Q: A tryptophan on a strand of acetoacetate decarboxylase lies against the helix of a 68-residue minibinder. How does the rest of the binder meet this target?

Target sequence: MPLEPLRALPGYGLVALTFFSYSVCDNDPYDEVSVAVVIRRPGATGSHAFELIDSMRRRSFFAHVLALPVTTEITRVRGVRGYQLPKRLADIDVNLGAVANARIAGPGGRPDLSLSVPMPGLTHVASQSHMGTSTMINRIDGEWHQTWVQTNALSFAQRLLPRNVELVRHGGPLSQLLDGLGASALLRLDVVKDAQRVLNLPTPLKAFDEPGKQR

Starting binder: MRYTAEVVEDENGEFWLRVTSDEGEVLLFKIPEEQAAEYRERTGGEPVEVYVSAPPGNPILEAIFLFS

Folding the sequences together gives this model.
């Protein structure tokens, strides 16, 4: 199945650079960075612009993960063995103080990327009122799979065409990935101070498309 | 701590993802009926194991760029 970037801003795709910091009861705390391309729903036809608008209204997007560095070995192994995602071990730091700041180091401890913005004013919502879904489409053992992630953002800020955001690219692996994609204008920034997140196990996309045809 | 997730419907006909730990913690995520239907179809209506980051905090910083 070919993946197609969602190009709803005529001729332009969307790539998300996302830094996560987690405290979880059943794991040591860890940090994570994702680089993912927003894609069309598999099998989609019709307008890219309409699909973007519908996705925004539903708070539901499809994505293809290109890189997923993490700070701990146990999380890296879980990601590689269970999801076959492109995880690697990296030094990552996320700080939401007066400045919302995040960084990742490259091999040898040299800087790779940093992202910072003065901390915006936050919206606070009741639990379950700002839930979004991401559907990741990646290959596992040669077969396309989907992985759902449900996120409930409880304390957050969202900015379109944001100002005073500093992205510094130092030439490491993630910098080179963004450069290779031709990532350019910053369209949107989300800062989430408090979130809940559910990561589902992958399910085969091919088997779902043909449930009665498997022998 | 291990978590399982399942779709449930309340007395008002609204759908939820109910996430339960093996220590008895229960988390509820309200979901649209369409997502509930897709979830039931994919899981066969059975509870499934999930990973959860539910403690307060869990910061996210996301930047979305255009690319050509």

A: That tryptophan is the target's W148, and the binder's E38, Y39 and R42 gather around it. Binder residues 58 to 67 form a long strand that pairs with target backbone on both sides. These structures are predictions, and every gain, loss or lack of change described here is calculated, not measured.

Q: What happens with Y3I and F67L together in the binder?

A: The design ranks worse, so neither swap stays. On the binder's first strand, I3 makes firmer contact with target D26. Near the end of the long strand, L67 keeps most of the phenylalanine's greasy neighbours but trades target P5 for A183. Leucine may fill that space less well, though the two effects cannot be separated.

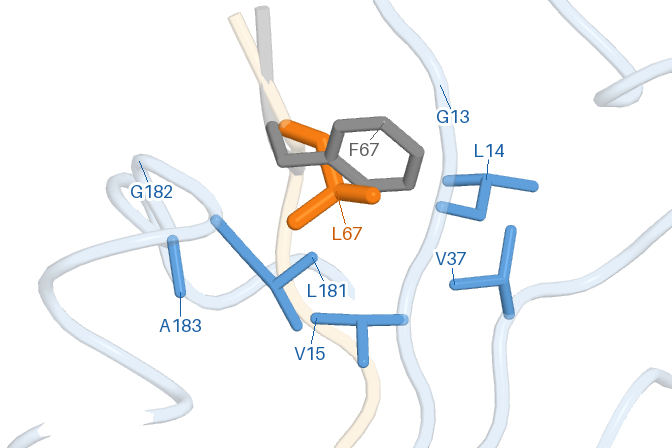
F67L beside target V15, V37 and L181, with the old side chain gray, the new one orange and target residues blue. Throughout, dashed lines are the polar contacts of just the one model drawn; the text follows the consensus of the predictions, so the two can differ.

Q: How about Q35R, in the binder's helix?

A: It ranks worse than the start and is dropped. Q35 only grazes target T133 and Q150, whereas arginine lies against target W148. Farther away, binder L61 loses target V191. These contacts offer no clear explanation.

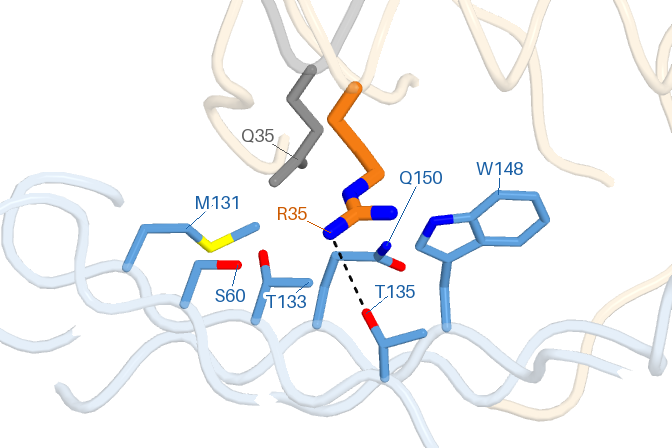
Q35R among target T133, W148 and Q150.

Q: What does E62S do in the long strand?

A: The ranking is about the same, and the start remains the best design so far. Serine preserves the hydrogen bond to target T18 and the backbone pairing with target D190. It gives up contact with target A16 and removes a negative charge beside D190, with no evident net benefit.

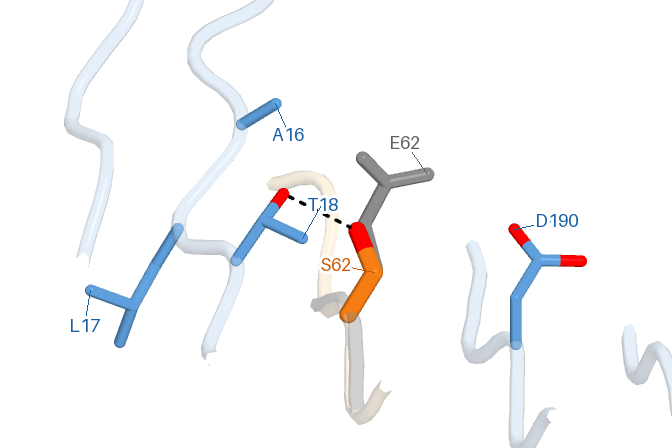
E62S with target A16, T18 and D190.

Q: And S68N, at the binder's tail?

A: This step ranks about level, so serine stays. Both residues rest against target Y12, which suggests that either small polar side chain serves there.

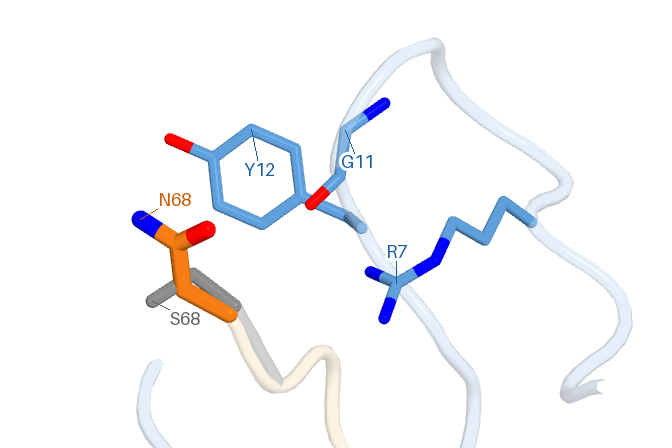
S68N near target R7, G11 and Y12.

Q: Suppose F67L is paired with R42L in the helix?

A: The pair ranks roughly even with the start and is not kept. Binder L42 stays against target W148 and exchanges Q146 for T203. Binder L67 again lacks the contact with target P5, and binder E34 loses its salt bridge to target R58. A gain at 42 could be masking a cost at 67, but neither swap is tested alone.

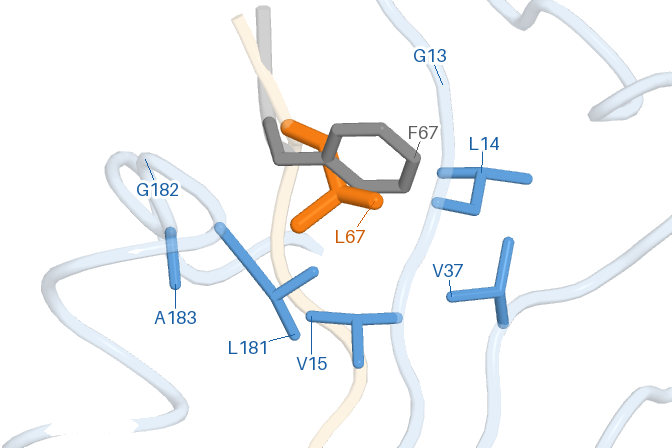
F67L surrounded by target G13, L14, V15, V37 and L181.

Q: Back on the long strand, what comes of E62D?

A: It ranks better and becomes the best design so far. Aspartate retains the hydrogen bond to target T18 and the backbone pairing with target D190, while letting go of target A16. Its charge still sits near D190, so that repulsion has not been removed. Nor is shortness enough, since serine brings no gain. A short carboxylate may suit T18 particularly well, but the contacts leave the reason open.

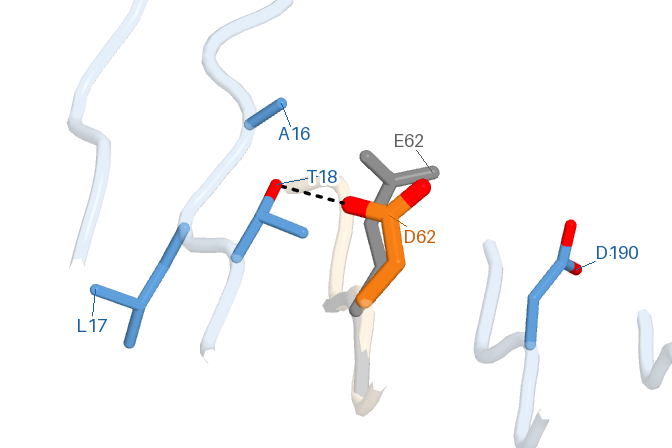
E62D alongside target A16, T18 and D190.

Q: With D62 in place, how does A63T fare next door?

A: It ranks worse, and alanine is retained. Threonine keeps the backbone pairing with target L17, adds a hydrogen bond to that residue's backbone, and touches target L115 and L186. Despite the added contacts, a branched, polar side chain may fit poorly among those leucines.

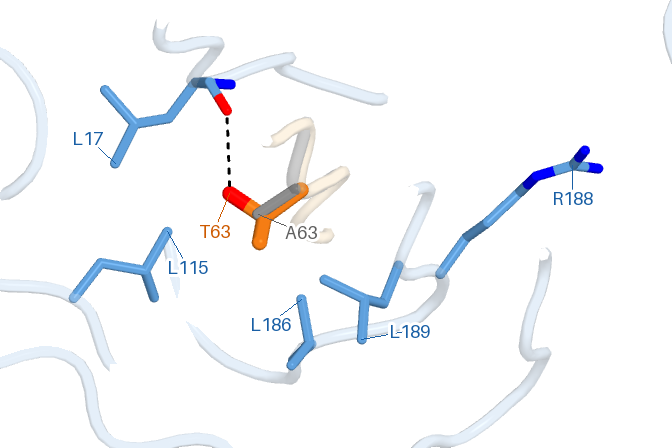
A63T amid target L17, L115 and L186.

Q: What about R42V in the helix?

A: This swap ranks better and joins D62 in the best design so far. Just before the swap, arginine touches target Q146 and hydrogen-bonds to target T203. Valine sits against target W148 and T203, and binder Q35 gains a hydrogen bond to target T133. A compact nonpolar group plausibly suits the tryptophan surface better than a long, flexible cation, which also fits the possible benefit of leucine earlier.

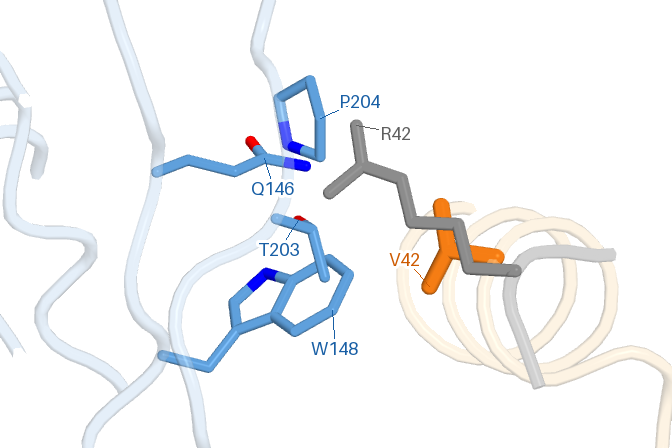
R42V next to target Q146, W148 and T203.

Q: Where do W16S, on the binder's second strand, and I31N, in a loop, leave the design?

A: It ranks far worse, and both are discarded. Binder W16 leans on target Q128, which serine hardly reaches. Binder I31 brushes target Q150, while asparagine finds no lasting partner. Binder Q35 also loses its hold on target T133 and W148. Removing two hydrophobic side chains may unsettle the binder's own fold, though the blame cannot be assigned to either.

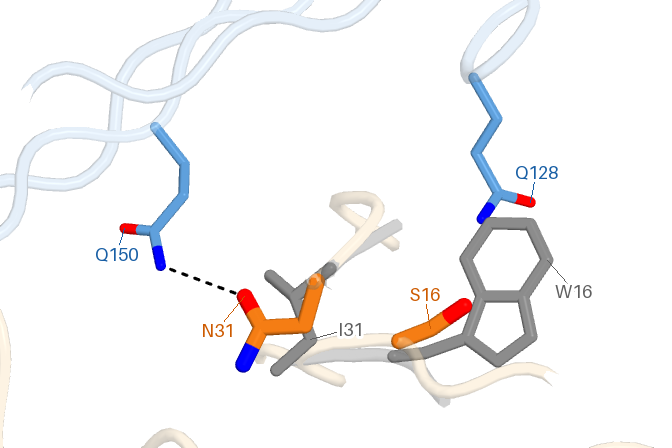
W16S and I31N with target Q128 and Q150.

Q: And E34D in the helix, combined with P59I in the long strand?

A: Together they rank better, and both enter the best design so far. Binder D34 keeps the salt bridge to target R58 and adds one to target R41. Binder I59, like the proline, pairs with target S21 and touches target L96, though it loses V94. Binder P32 now meets target R58, and binder N58 pairs with the backbone of target A195. The added charge pairing could help, as could isoleucine's greater liking for strands, but neither is isolated.

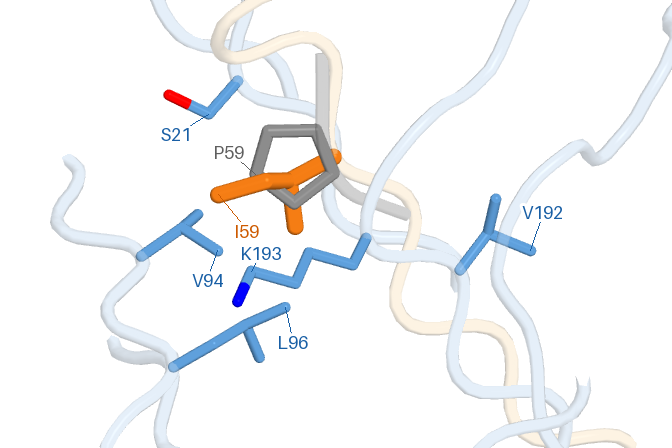
P59I beside target S21, V94 and L96.

Q: Does E41D, also in the helix, change anything?

A: The ranking hardly moves, so glutamate stays. Binder E41 forms a salt bridge with target K206, whereas the shorter aspartate has no stable target contact. Binder N58 meanwhile picks up target Y22. The bridge appears to contribute little.

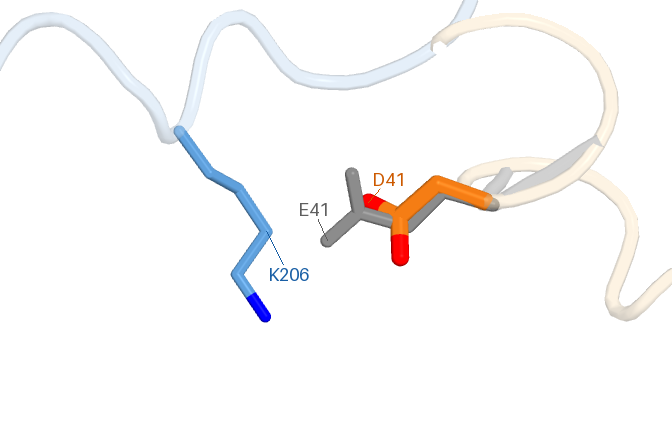
E41D and target K206.

Q: What is the effect of F29V on the binder's third strand?

A: The result ranks worse, and F29 is kept. Its ring spans two target strands, touching Q150, T151 and N152 on one and Q196, R197 and V198 on the other. Valine reaches only target M131 and Q150. Binder V19 and L27 pick up target V198 and Q196, but apparently cannot stand in for the broad aromatic surface.

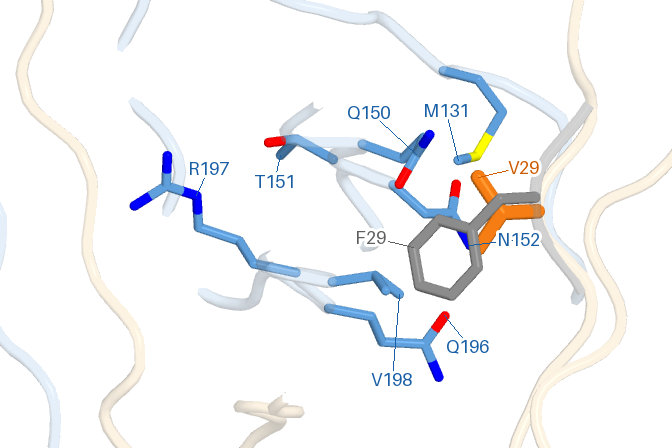
F29V facing target M131, Q150, N152, Q196 and V198.

Q: How do V50A, in a loop, and F65D, in the long strand, turn out?

A: This step ranks far worse, so neither is carried forward. Binder A50 keeps target N200 but loses V198. Binder F65 nestles among target L17, L167 and L186. Aspartate preserves the backbone pairing with target V15 and gains a salt bridge to target R169, yet loses L17 and L167. Placing a charge in that oily pocket is probably costly, although V50A may share responsibility.

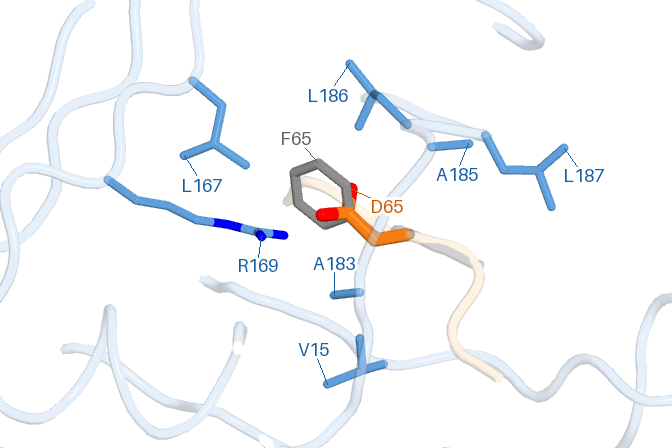
F65D among target V15, L167, R169 and L186.

Q: What if binder position 59 changes again, with I59T?

A: It ranks about the same, leaving isoleucine in place. Threonine maintains the backbone pairing with target S21 and the contact with L96, while its other packing shifts from S21 to target K193. Both residues are beta-branched and comfortable in strands, which may matter more here than polarity.

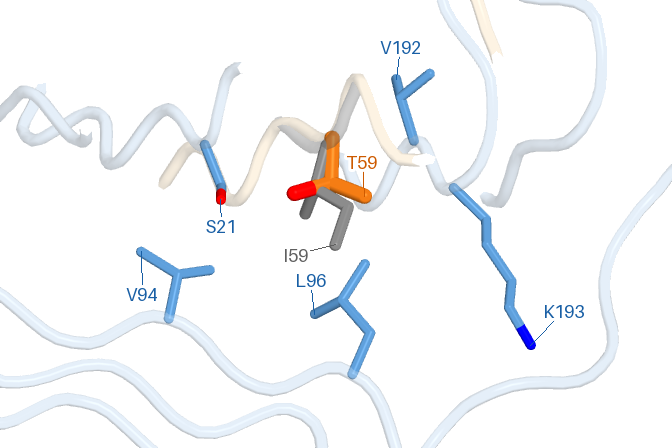
I59T near target S21, L96 and K193.

Q: And P32K, in the loop before the binder's helix?

A: That ranks far worse, and proline stays. Binder P32 rests against target R58, which lysine only skims, and binder Q35 loses packing with target T133 and its hydrogen bond to target Q150. Proline's rigidity may position the helix, and a positive charge near R58 may be unwelcome.

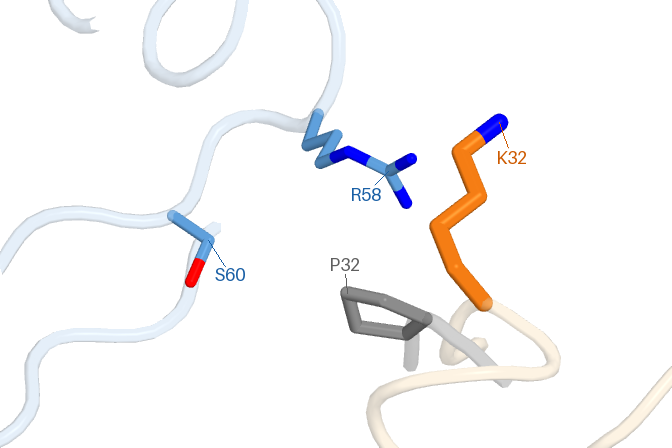
P32K by target R58 and S60.

Q: Which design comes out best overall?

A: The one carrying E34D, R42V, P59I and E62D. It ranks far better than the start, and its interface is predicted with confidence.

Final binder: MRYTAEVVEDENGEFWLRVTSDEGEVLLFKIPEDQAAEYREVTGGEPVEVYVSAPPGNIILDAIFLFS

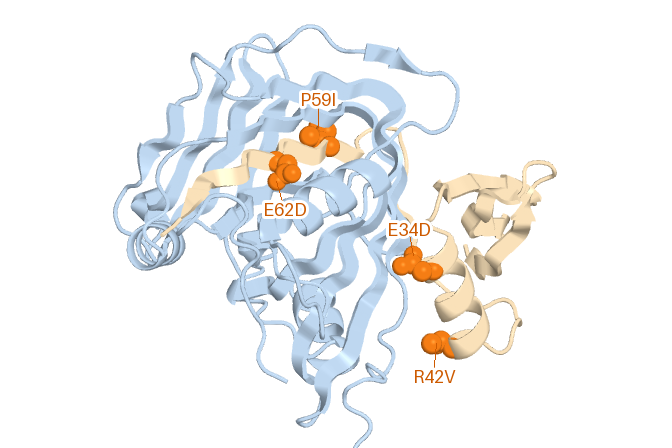
The whole final complex, with the target pale blue, the binder pale orange and side chains that differ from the start as orange spheres.

Q: So what does this target want from a binder?

A: The predictions favor a long strand paired with target backbone on both edges, carrying hydrophobic side chains at binder I60, L61, I64, F65 and probably F67. Along that strand they prefer aspartate at 62, by target T18, and a small alanine at 63. Binder position 59 accepts isoleucine or threonine, and 68 serine or asparagine.

Elsewhere on the binder, they favor a broad aromatic at 29, proline at 32 and a compact nonpolar residue at 42, near target W148 and T203. An acid at binder 34 complements target R41 and R58, although aspartate's advantage appears only together with P59I.

The swaps to avoid are arginine at 35, lysine at 32, threonine at 63 and valine at 29, along with the pairs that strip hydrophobic bulk from 16 and 31 or from 50 and 65. In these models, an added contact or salt bridge is no guarantee of a better design.